Nanobody design against ADP-ribose pyrophosphatase YjhB

The target is the NUDIX-family ADP-ribose pyrophosphatase YjhB from Phyllobacteriaceae.

Target sequence: MVISLIHGVSVICRRDGRFLLVERGREPWKGWLAFPGGSLEEGETPVEAARRELMEETGLLAEKLTHFTTVDLSQDSGSAYDTSYYLAVYRADGVTGDAVAADDAAAILWLDLMEMARAKITESTLIVARQVAHLDEGMQ

Starting nanobody, numbered sequentially along the chain: DVQLQESGGGLVQAGGSLRLSCAASGSFLGGLSMGWWRQAPGKEREFVARINFFGRTDLADSVKGRFTISIDSAENTLALQMNRLKPEDTAVYYCFAVSFGKYWGQGTQVTVSS

Folding the sequences together gives this model.
């Protein structure tokens, strides 16, 4: 219901059992693999931000972006200072273009789950990738 | 089975500096948001600082210009650099992290003498 508090987005692209990952070029987590993504800009909807970040970091365009999950990043302190903070995760379909690392991405990789599990990858990225793979297998 | 462990607390004179660190089990430190809260005796826990996965930082007004939050990706640690400390900064400081769960550390005491 209330997703007006979305502050960031991530984009899942999967082809032939492999996920599109970017190697982070800046702190925090420089050198780690994650999905393309970033913060919302002024006046952007989450889906607009997802499309922009995919293009900026990888050069890819998606025909369709479907909301997959929203992660609650709010810190519950029991005080009035706790601010709502959410990450919206989108799945991309109809992806066109040639992937080229750009913006804050140092490299682009297409990895399957076994390769991801051995990589320097954020835990949240690996968890989401496993959820997507599980869903795709259940639809077979 | 994520455990957050703070270190670096202690006693310091007003105007001094301390650096707090927070370490987690290796499987966690890809957190989407990490930060510091503090609680002084008889007061509610209050927000100090946070840093999200994309590098956005937020600091409480009371600490802006004096405290810096960062992540050392090579050492898998969250840090809080506290400069120009004041007696009102005296508190137990808690590390906080979010991924698919929410996690709190045990706390570390910071005491600033006048």

Every structure and binding effect described here is predicted by computation rather than measured.

The first mutant, Asn52→Asp in the binder's CDR2, scores above the starting design. Both side chains lie against target Tyr85 and hydrogen-bond to it, but the carboxylate may be a better acceptor for the tyrosine hydroxyl. Binder Arg50 also gains a hydrogen bond to the backbone of target Thr83, while binder Leu32 loses contact with target Val71 and Leu87. Asp52 is carried forward.

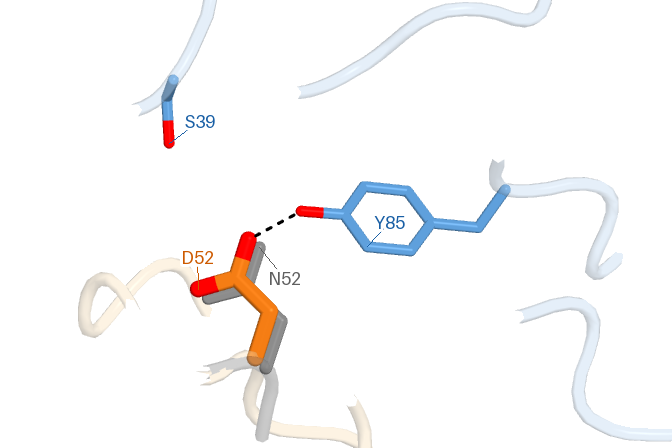
Asn52→Asp, with the old side chain in gray, the new one in orange, and target Ser39 and Tyr85 in blue. Throughout, dashed lines are the polar contacts of just the one model drawn; a bond that most other predictions lack is treated as absent in the text.

For Gly30→Ser + Arg50→Asn, predicted affinity is far lower than for the best design so far. Beforehand, Gly30 in CDR1 grazes target Trp29, Trp32, Thr122 and Glu123, while Arg50 in CDR2 rests on target Gln75 and Tyr85 and bonds to the Thr83 backbone. The mutant cannot be placed reliably on the target. Asparagine may lack arginine's reach, or the loop may need glycine's flexibility; both edits are dropped.

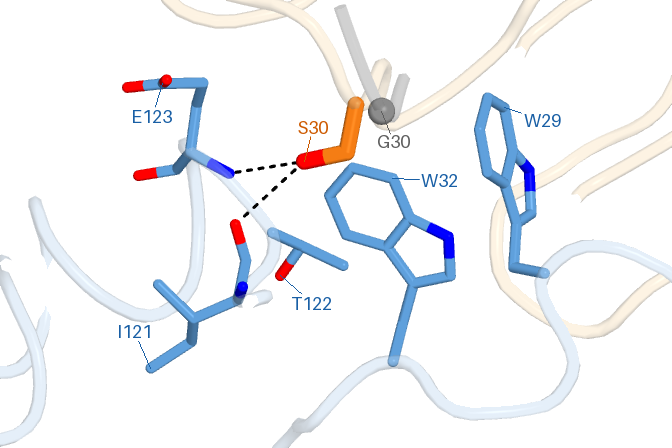
Gly30→Ser with target Trp29, Trp32, Thr122 and Glu123.

Val98→Leu, in CDR3, is disfavored by the calculation. Leucine meets target Leu73 just as valine does, but other contacts disappear: binder Phe47 with target Tyr81, binder Arg50 with the target Thr83 backbone, and binder Ser99 with target Glu123. The larger side chain finds no new partner and may nudge the surrounding interface out of position. Valine stays.

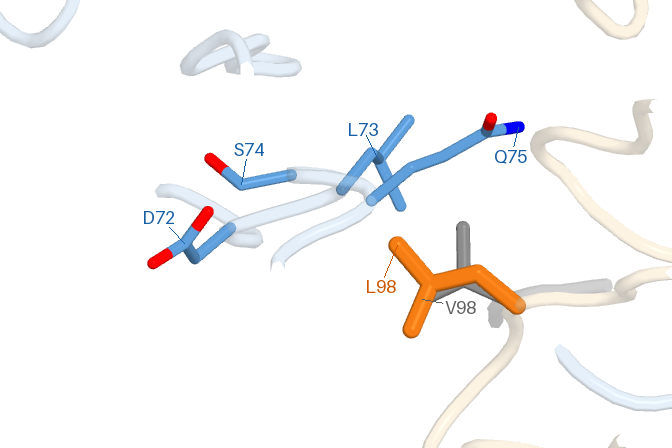
Val98→Leu beside target Asp72, Leu73, Ser74 and Gln75.

The CDR2 mutant Phe53→Tyr scores below the best design so far. Phenylalanine nestles among target Arg24, Trp29, Ala34 and Thr122. Tyrosine keeps only the packing against Thr122, though its backbone hydrogen-bonds to Arg24. Nearby, binder Phe54 gains target Gly8 and binder Ile51 loses target Pro28. The added hydroxyl probably fits poorly in a site that suits a bare nonpolar ring, and the edit is discarded.

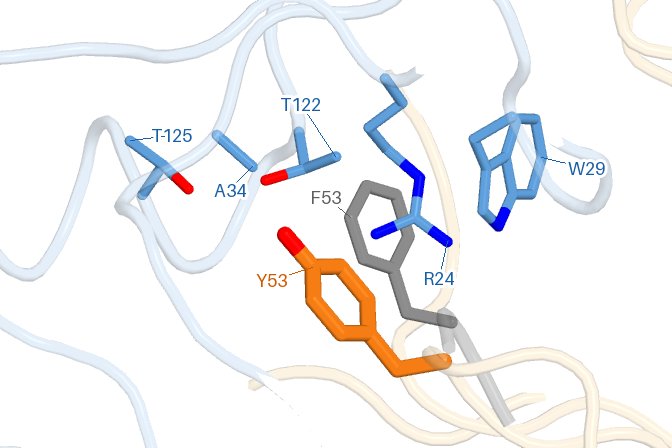
Phe53→Tyr among target Arg24, Trp29, Ala34 and Thr122.

With Leu32→Trp + Ser99→Lys, predicted affinity is lower. The new CDR1 tryptophan keeps leucine's contacts with target Leu73 and Ser124, reaches Leu87 and hydrogen-bonds to Ser124. In CDR3, Lys99 replaces a hydrogen bond to target Glu123 with a salt bridge. Binder Ser33 and Phe96 gain contacts too, while binder Phe100 loses target Val128. These mostly attractive changes do not explain the result, and neither edit is kept.

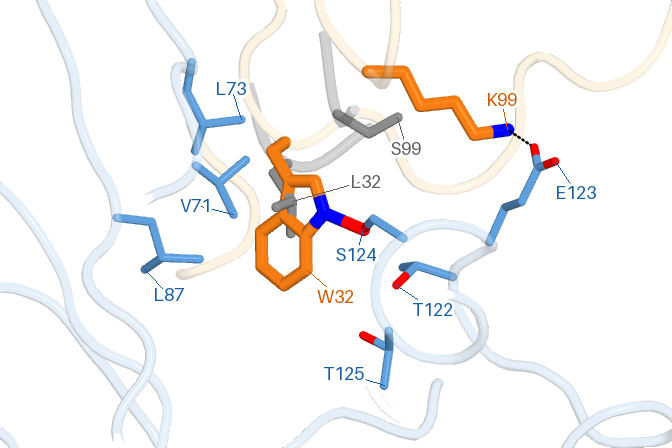
Leu32→Trp + Ser99→Lys with target Leu73, Leu87, Glu123 and Ser124.

Gly35→Tyr + Tyr103→Asn is strongly disfavored and is set aside. In the best design so far, binder Gly35 only brushes target Gln75, and binder Tyr103 only brushes target Glu123. No dependable complex emerges for the mutant. A large ring in place of glycine could crowd the interface or disturb the nanobody's fold, but its effect cannot be separated from the loss of the CDR3 tyrosine.

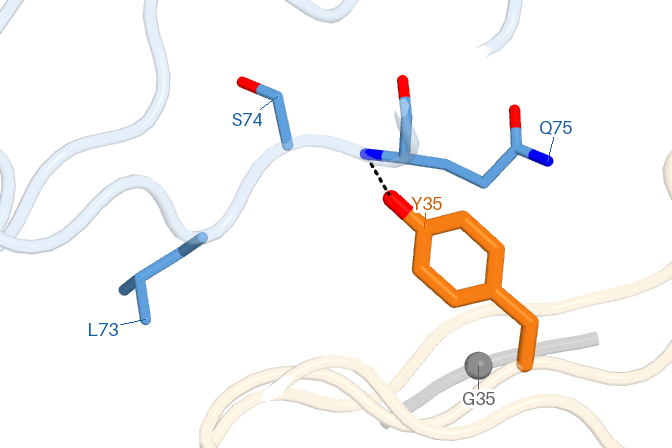
Gly35→Tyr near target Leu73, Ser74 and Gln75.

The mutant Ile51→Trp + Tyr103→Ser scores below the best design so far. In CDR2, Trp51 keeps isoleucine's contact with target Pro28 and extends to Glu27. Binder Ser103 has no lasting partner on the target, where tyrosine skims Glu123. Binder Arg50 loses its hydrogen bond to the target Thr83 backbone, which may offset the wider packing. Either edit could be responsible, and both are dropped.

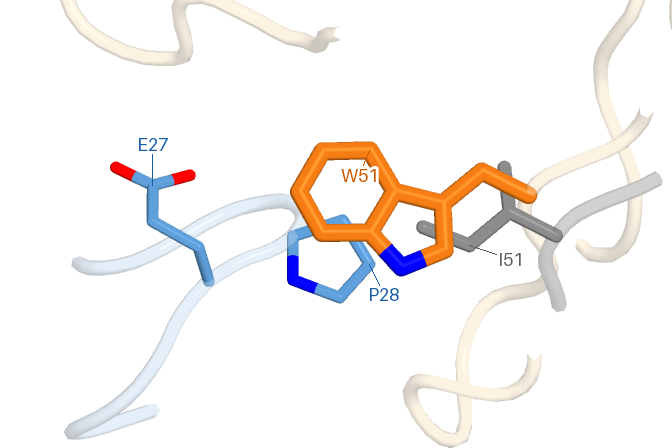
Ile51→Trp next to target Glu27 and Pro28.

Ile51→Val + Phe54→Asn, both in CDR2, gives a much lower predicted affinity and is not kept. Before the edits, binder Ile51 touches target Pro28, and binder Phe54 covers target Gly37, Gly38 and Leu87. The mutant's placement is uncertain. Glycines leave backbone exposed for a flat ring to lie on, so a small polar replacement for Phe54 is a plausible cause, although that edit is not tested alone.

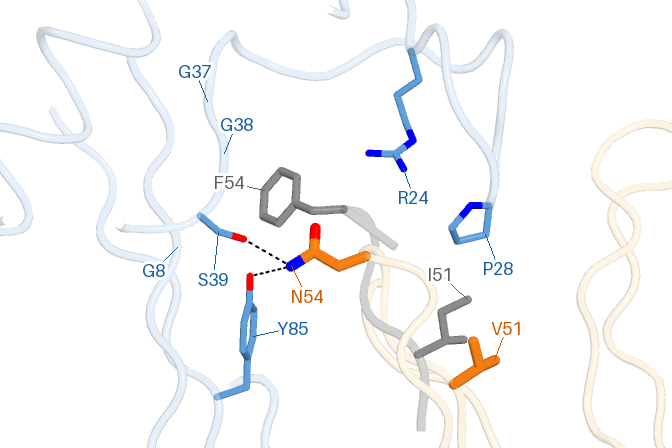
Ile51→Val + Phe54→Asn with target Pro28, Gly37, Gly38 and Tyr85.

The single edit Arg50→Ser is disfavored by the calculation. Arginine stretches along target Gln75 and Tyr85 and hydrogen-bonds to the Thr83 backbone, whereas serine makes only a glancing contact with Gln75. This suggests that the position needs length as well as a hydrogen-bond donor, in keeping with the earlier asparagine mutant. Arg50 stays.

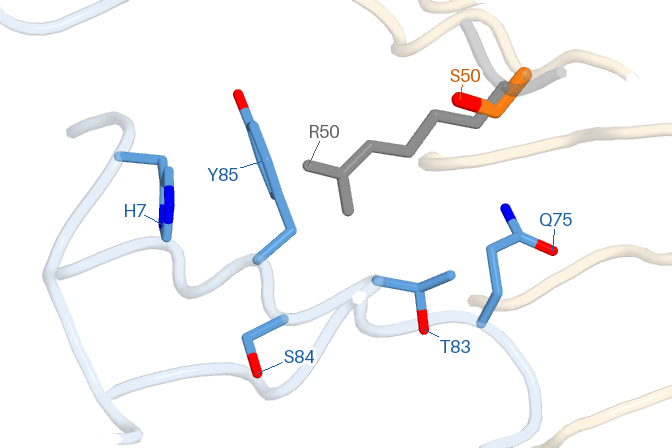
Arg50→Ser with target Gln75, Thr83, Ser84 and Tyr85.

Gly31→Ala + Arg56→Lys leaves predicted affinity essentially unchanged. In CDR1, a faint contact with target Trp29 becomes a hydrogen bond from the Ala31 backbone. In CDR2, lysine keeps arginine's charge and, like it, hardly engages target His7 and Ser39. Binder Leu29 and Ser73 gain backbone hydrogen bonds, but binder Phe100 loses target Val128. The gains and loss may cancel, and the edits are not adopted.

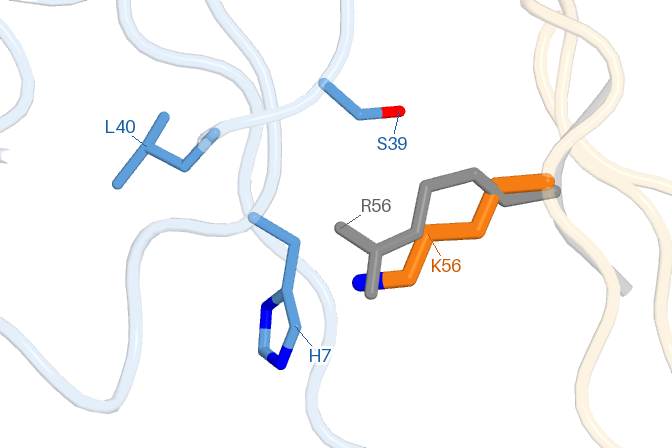
Arg56→Lys near target His7, Ser39 and Leu40.

For the CDR1 pair Leu29→Ser + Ser33→Leu, predicted affinity is higher. Binder position 33 trades a hydrogen bond to target Gln75 for packing against target Leu73 and Tyr85, a surface well suited to leucine. Binder Ser29 lightly touches target Trp32 and Ile121 through Glu123, replacing a leucine that itself makes little contact. Binder Arg50 gains a hydrogen bond to the target Ser84 backbone, while binder Ile51 and Phe100 lose target Pro28 and Val128, respectively. Moving hydrophobic bulk to where it can be buried may explain the gain, though neither edit is isolated. Both join Asp52 in the best design so far.

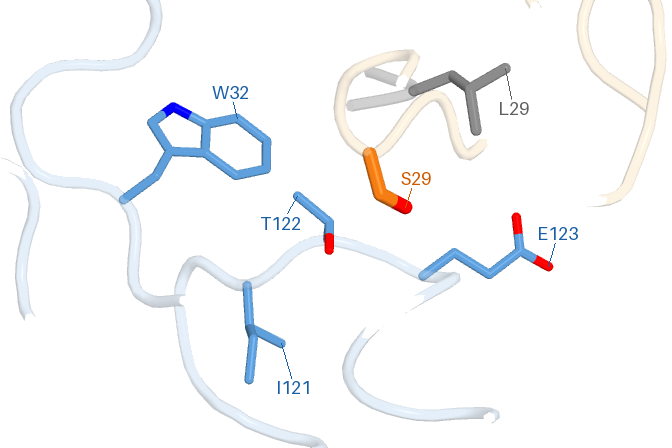
Leu29→Ser with target Trp32, Ile121, Thr122 and Glu123.

Gly55→Ala + Arg56→Tyr scores far below the best design so far. In CDR2, Ala55 presses on target Pro28, which glycine scarcely reaches, and Tyr56 lies against target His7 where arginine meets Ser39. Binder Ser29, Leu32 and Phe100 gain contacts, but binder Trp37 loses target Thr83, and binder Arg50 loses its bonds to the target backbone at Thr83 and Ser84. Releasing that stretch may outweigh the gains. Neither edit is retained.

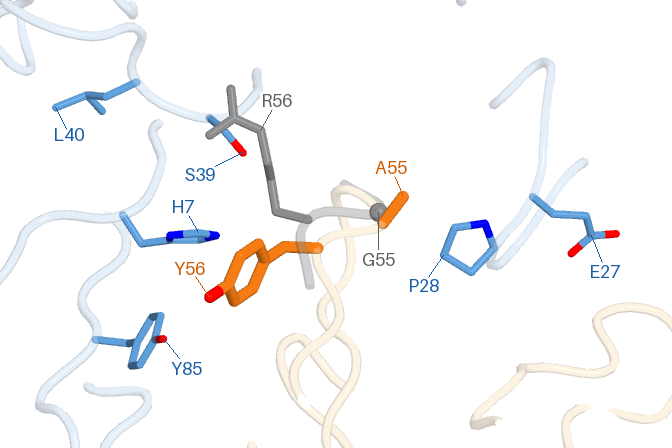
Gly55→Ala + Arg56→Tyr with target His7, Pro28 and Ser39.

In CDR3, Val98→Ser + Lys102→Gln is favored by the calculation. Ser98 still sits against target Leu73 and adds a hydrogen bond to its backbone, which valine's side chain cannot make. Gln102 preserves lysine's bond to the target Ser74 backbone without the charge, and binder Phe100 regains target Val128. A preference for a small polar residue at position 98 would also fit the leucine result, but either edit may contribute. Both are carried forward.

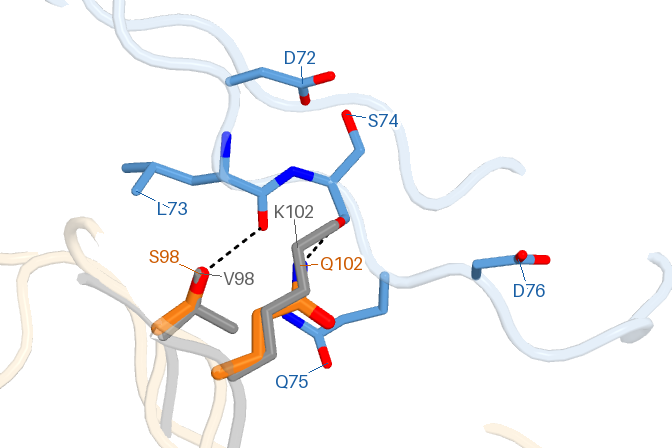
Val98→Ser + Lys102→Gln along target Asp72 through Asp76.

With Arg50→Tyr, predicted affinity is far lower, and arginine is kept. Arginine bonds to the target backbone at Thr83 and Ser84 while leaning on Tyr85; the mutant yields no trustworthy bound arrangement. Bulk alone seems insufficient here, since a rigid ring is unlikely to reproduce arginine's flexible reach and charged, hydrogen-bonding tip.

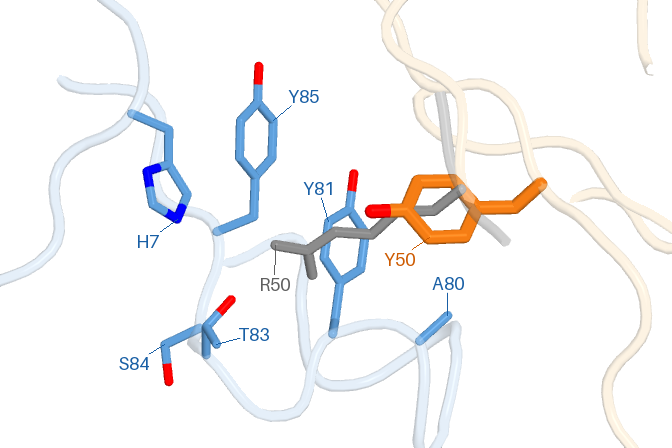
Arg50→Tyr with target Tyr81, Thr83, Ser84 and Tyr85.

Phe53→Tyr + Gln102→Asn is heavily disfavored and is not adopted. Beforehand, binder Phe53 sits among target Arg24, Trp29, Ala34 and Thr122, and binder Gln102 bonds to the target Ser74 backbone. The mutant complex is too uncertain to read contacts from. Tyr53 is already disfavored alone in an earlier design, and the shorter asparagine may add to the cost by falling short of Ser74.

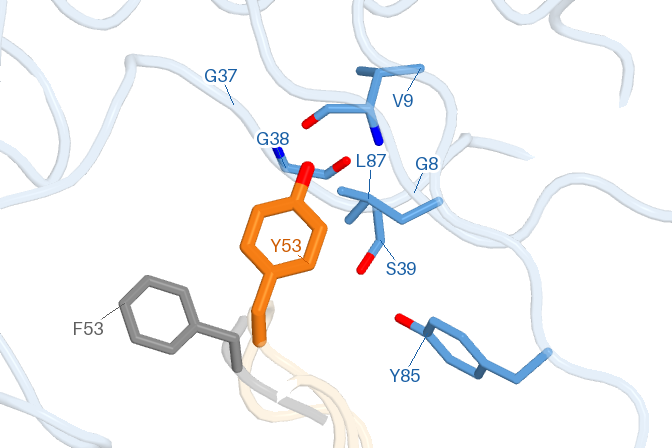
Phe53→Tyr, laid onto the earlier design's pose, with target Gly37, Gly38, Tyr85 and Leu87.

The best design overall carries Leu29→Ser + Ser33→Leu + Asn52→Asp + Val98→Ser + Lys102→Gln. It scores far above the starting nanobody, and its interface is predicted with moderate confidence.

Final sequence: DVQLQESGGGLVQAGGSLRLSCAASGSFSGGLLMGWWRQAPGKEREFVARIDFFGRTDLADSVKGRFTISIDSAENTLALQMNRLKPEDTAVYYCFASSFGQYWGQGTQVTVSS

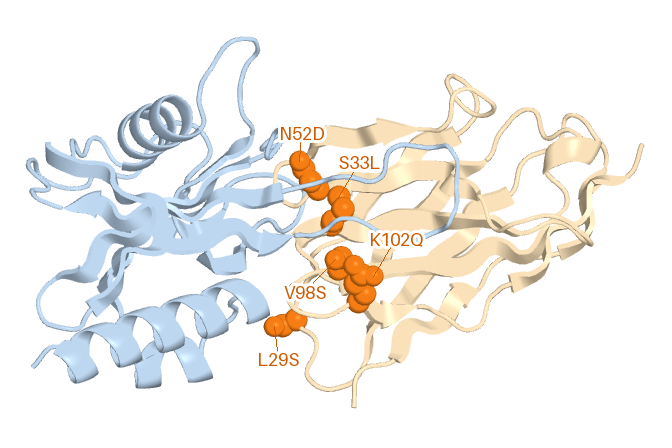
The whole final complex, with the target in pale blue, the binder in pale orange and the side chains that differ from the start as orange spheres.

Against this target, the predictions favor nonpolar packing supported by hydrogen bonds to exposed backbone. Binder Phe53 occupies the site around target Arg24 and Trp29, binder Phe54 covers target Gly37 and Gly38, and binder Phe100 meets target Val71 and the helix bearing Ser124, Ile127 and Val128. Leucines at binder positions 32 and 33 share target Leu73. The binder's framework also takes part, notably Trp37, Phe47, Ile71 and Ser73, though no edit tests it.

Among the binder's polar positions, the calculation prefers arginine at 50, reaching the target backbone at Thr83 and Ser84, and aspartate at 52, facing target Tyr85. Ser98 and Gln102, which bond to the target backbone at Leu73 and Ser74, are favored as a pair, as are Ser29 and Leu33.

The predictions argue against replacing binder Arg50, adding a hydroxyl to Phe53 or enlarging position 98 to leucine. Removing the Phe54 ring or replacing the glycines at 30, 35 and 55 also looks risky, though that evidence comes only from paired edits. Extra contacts from bulkier side chains do not by themselves mean higher predicted affinity.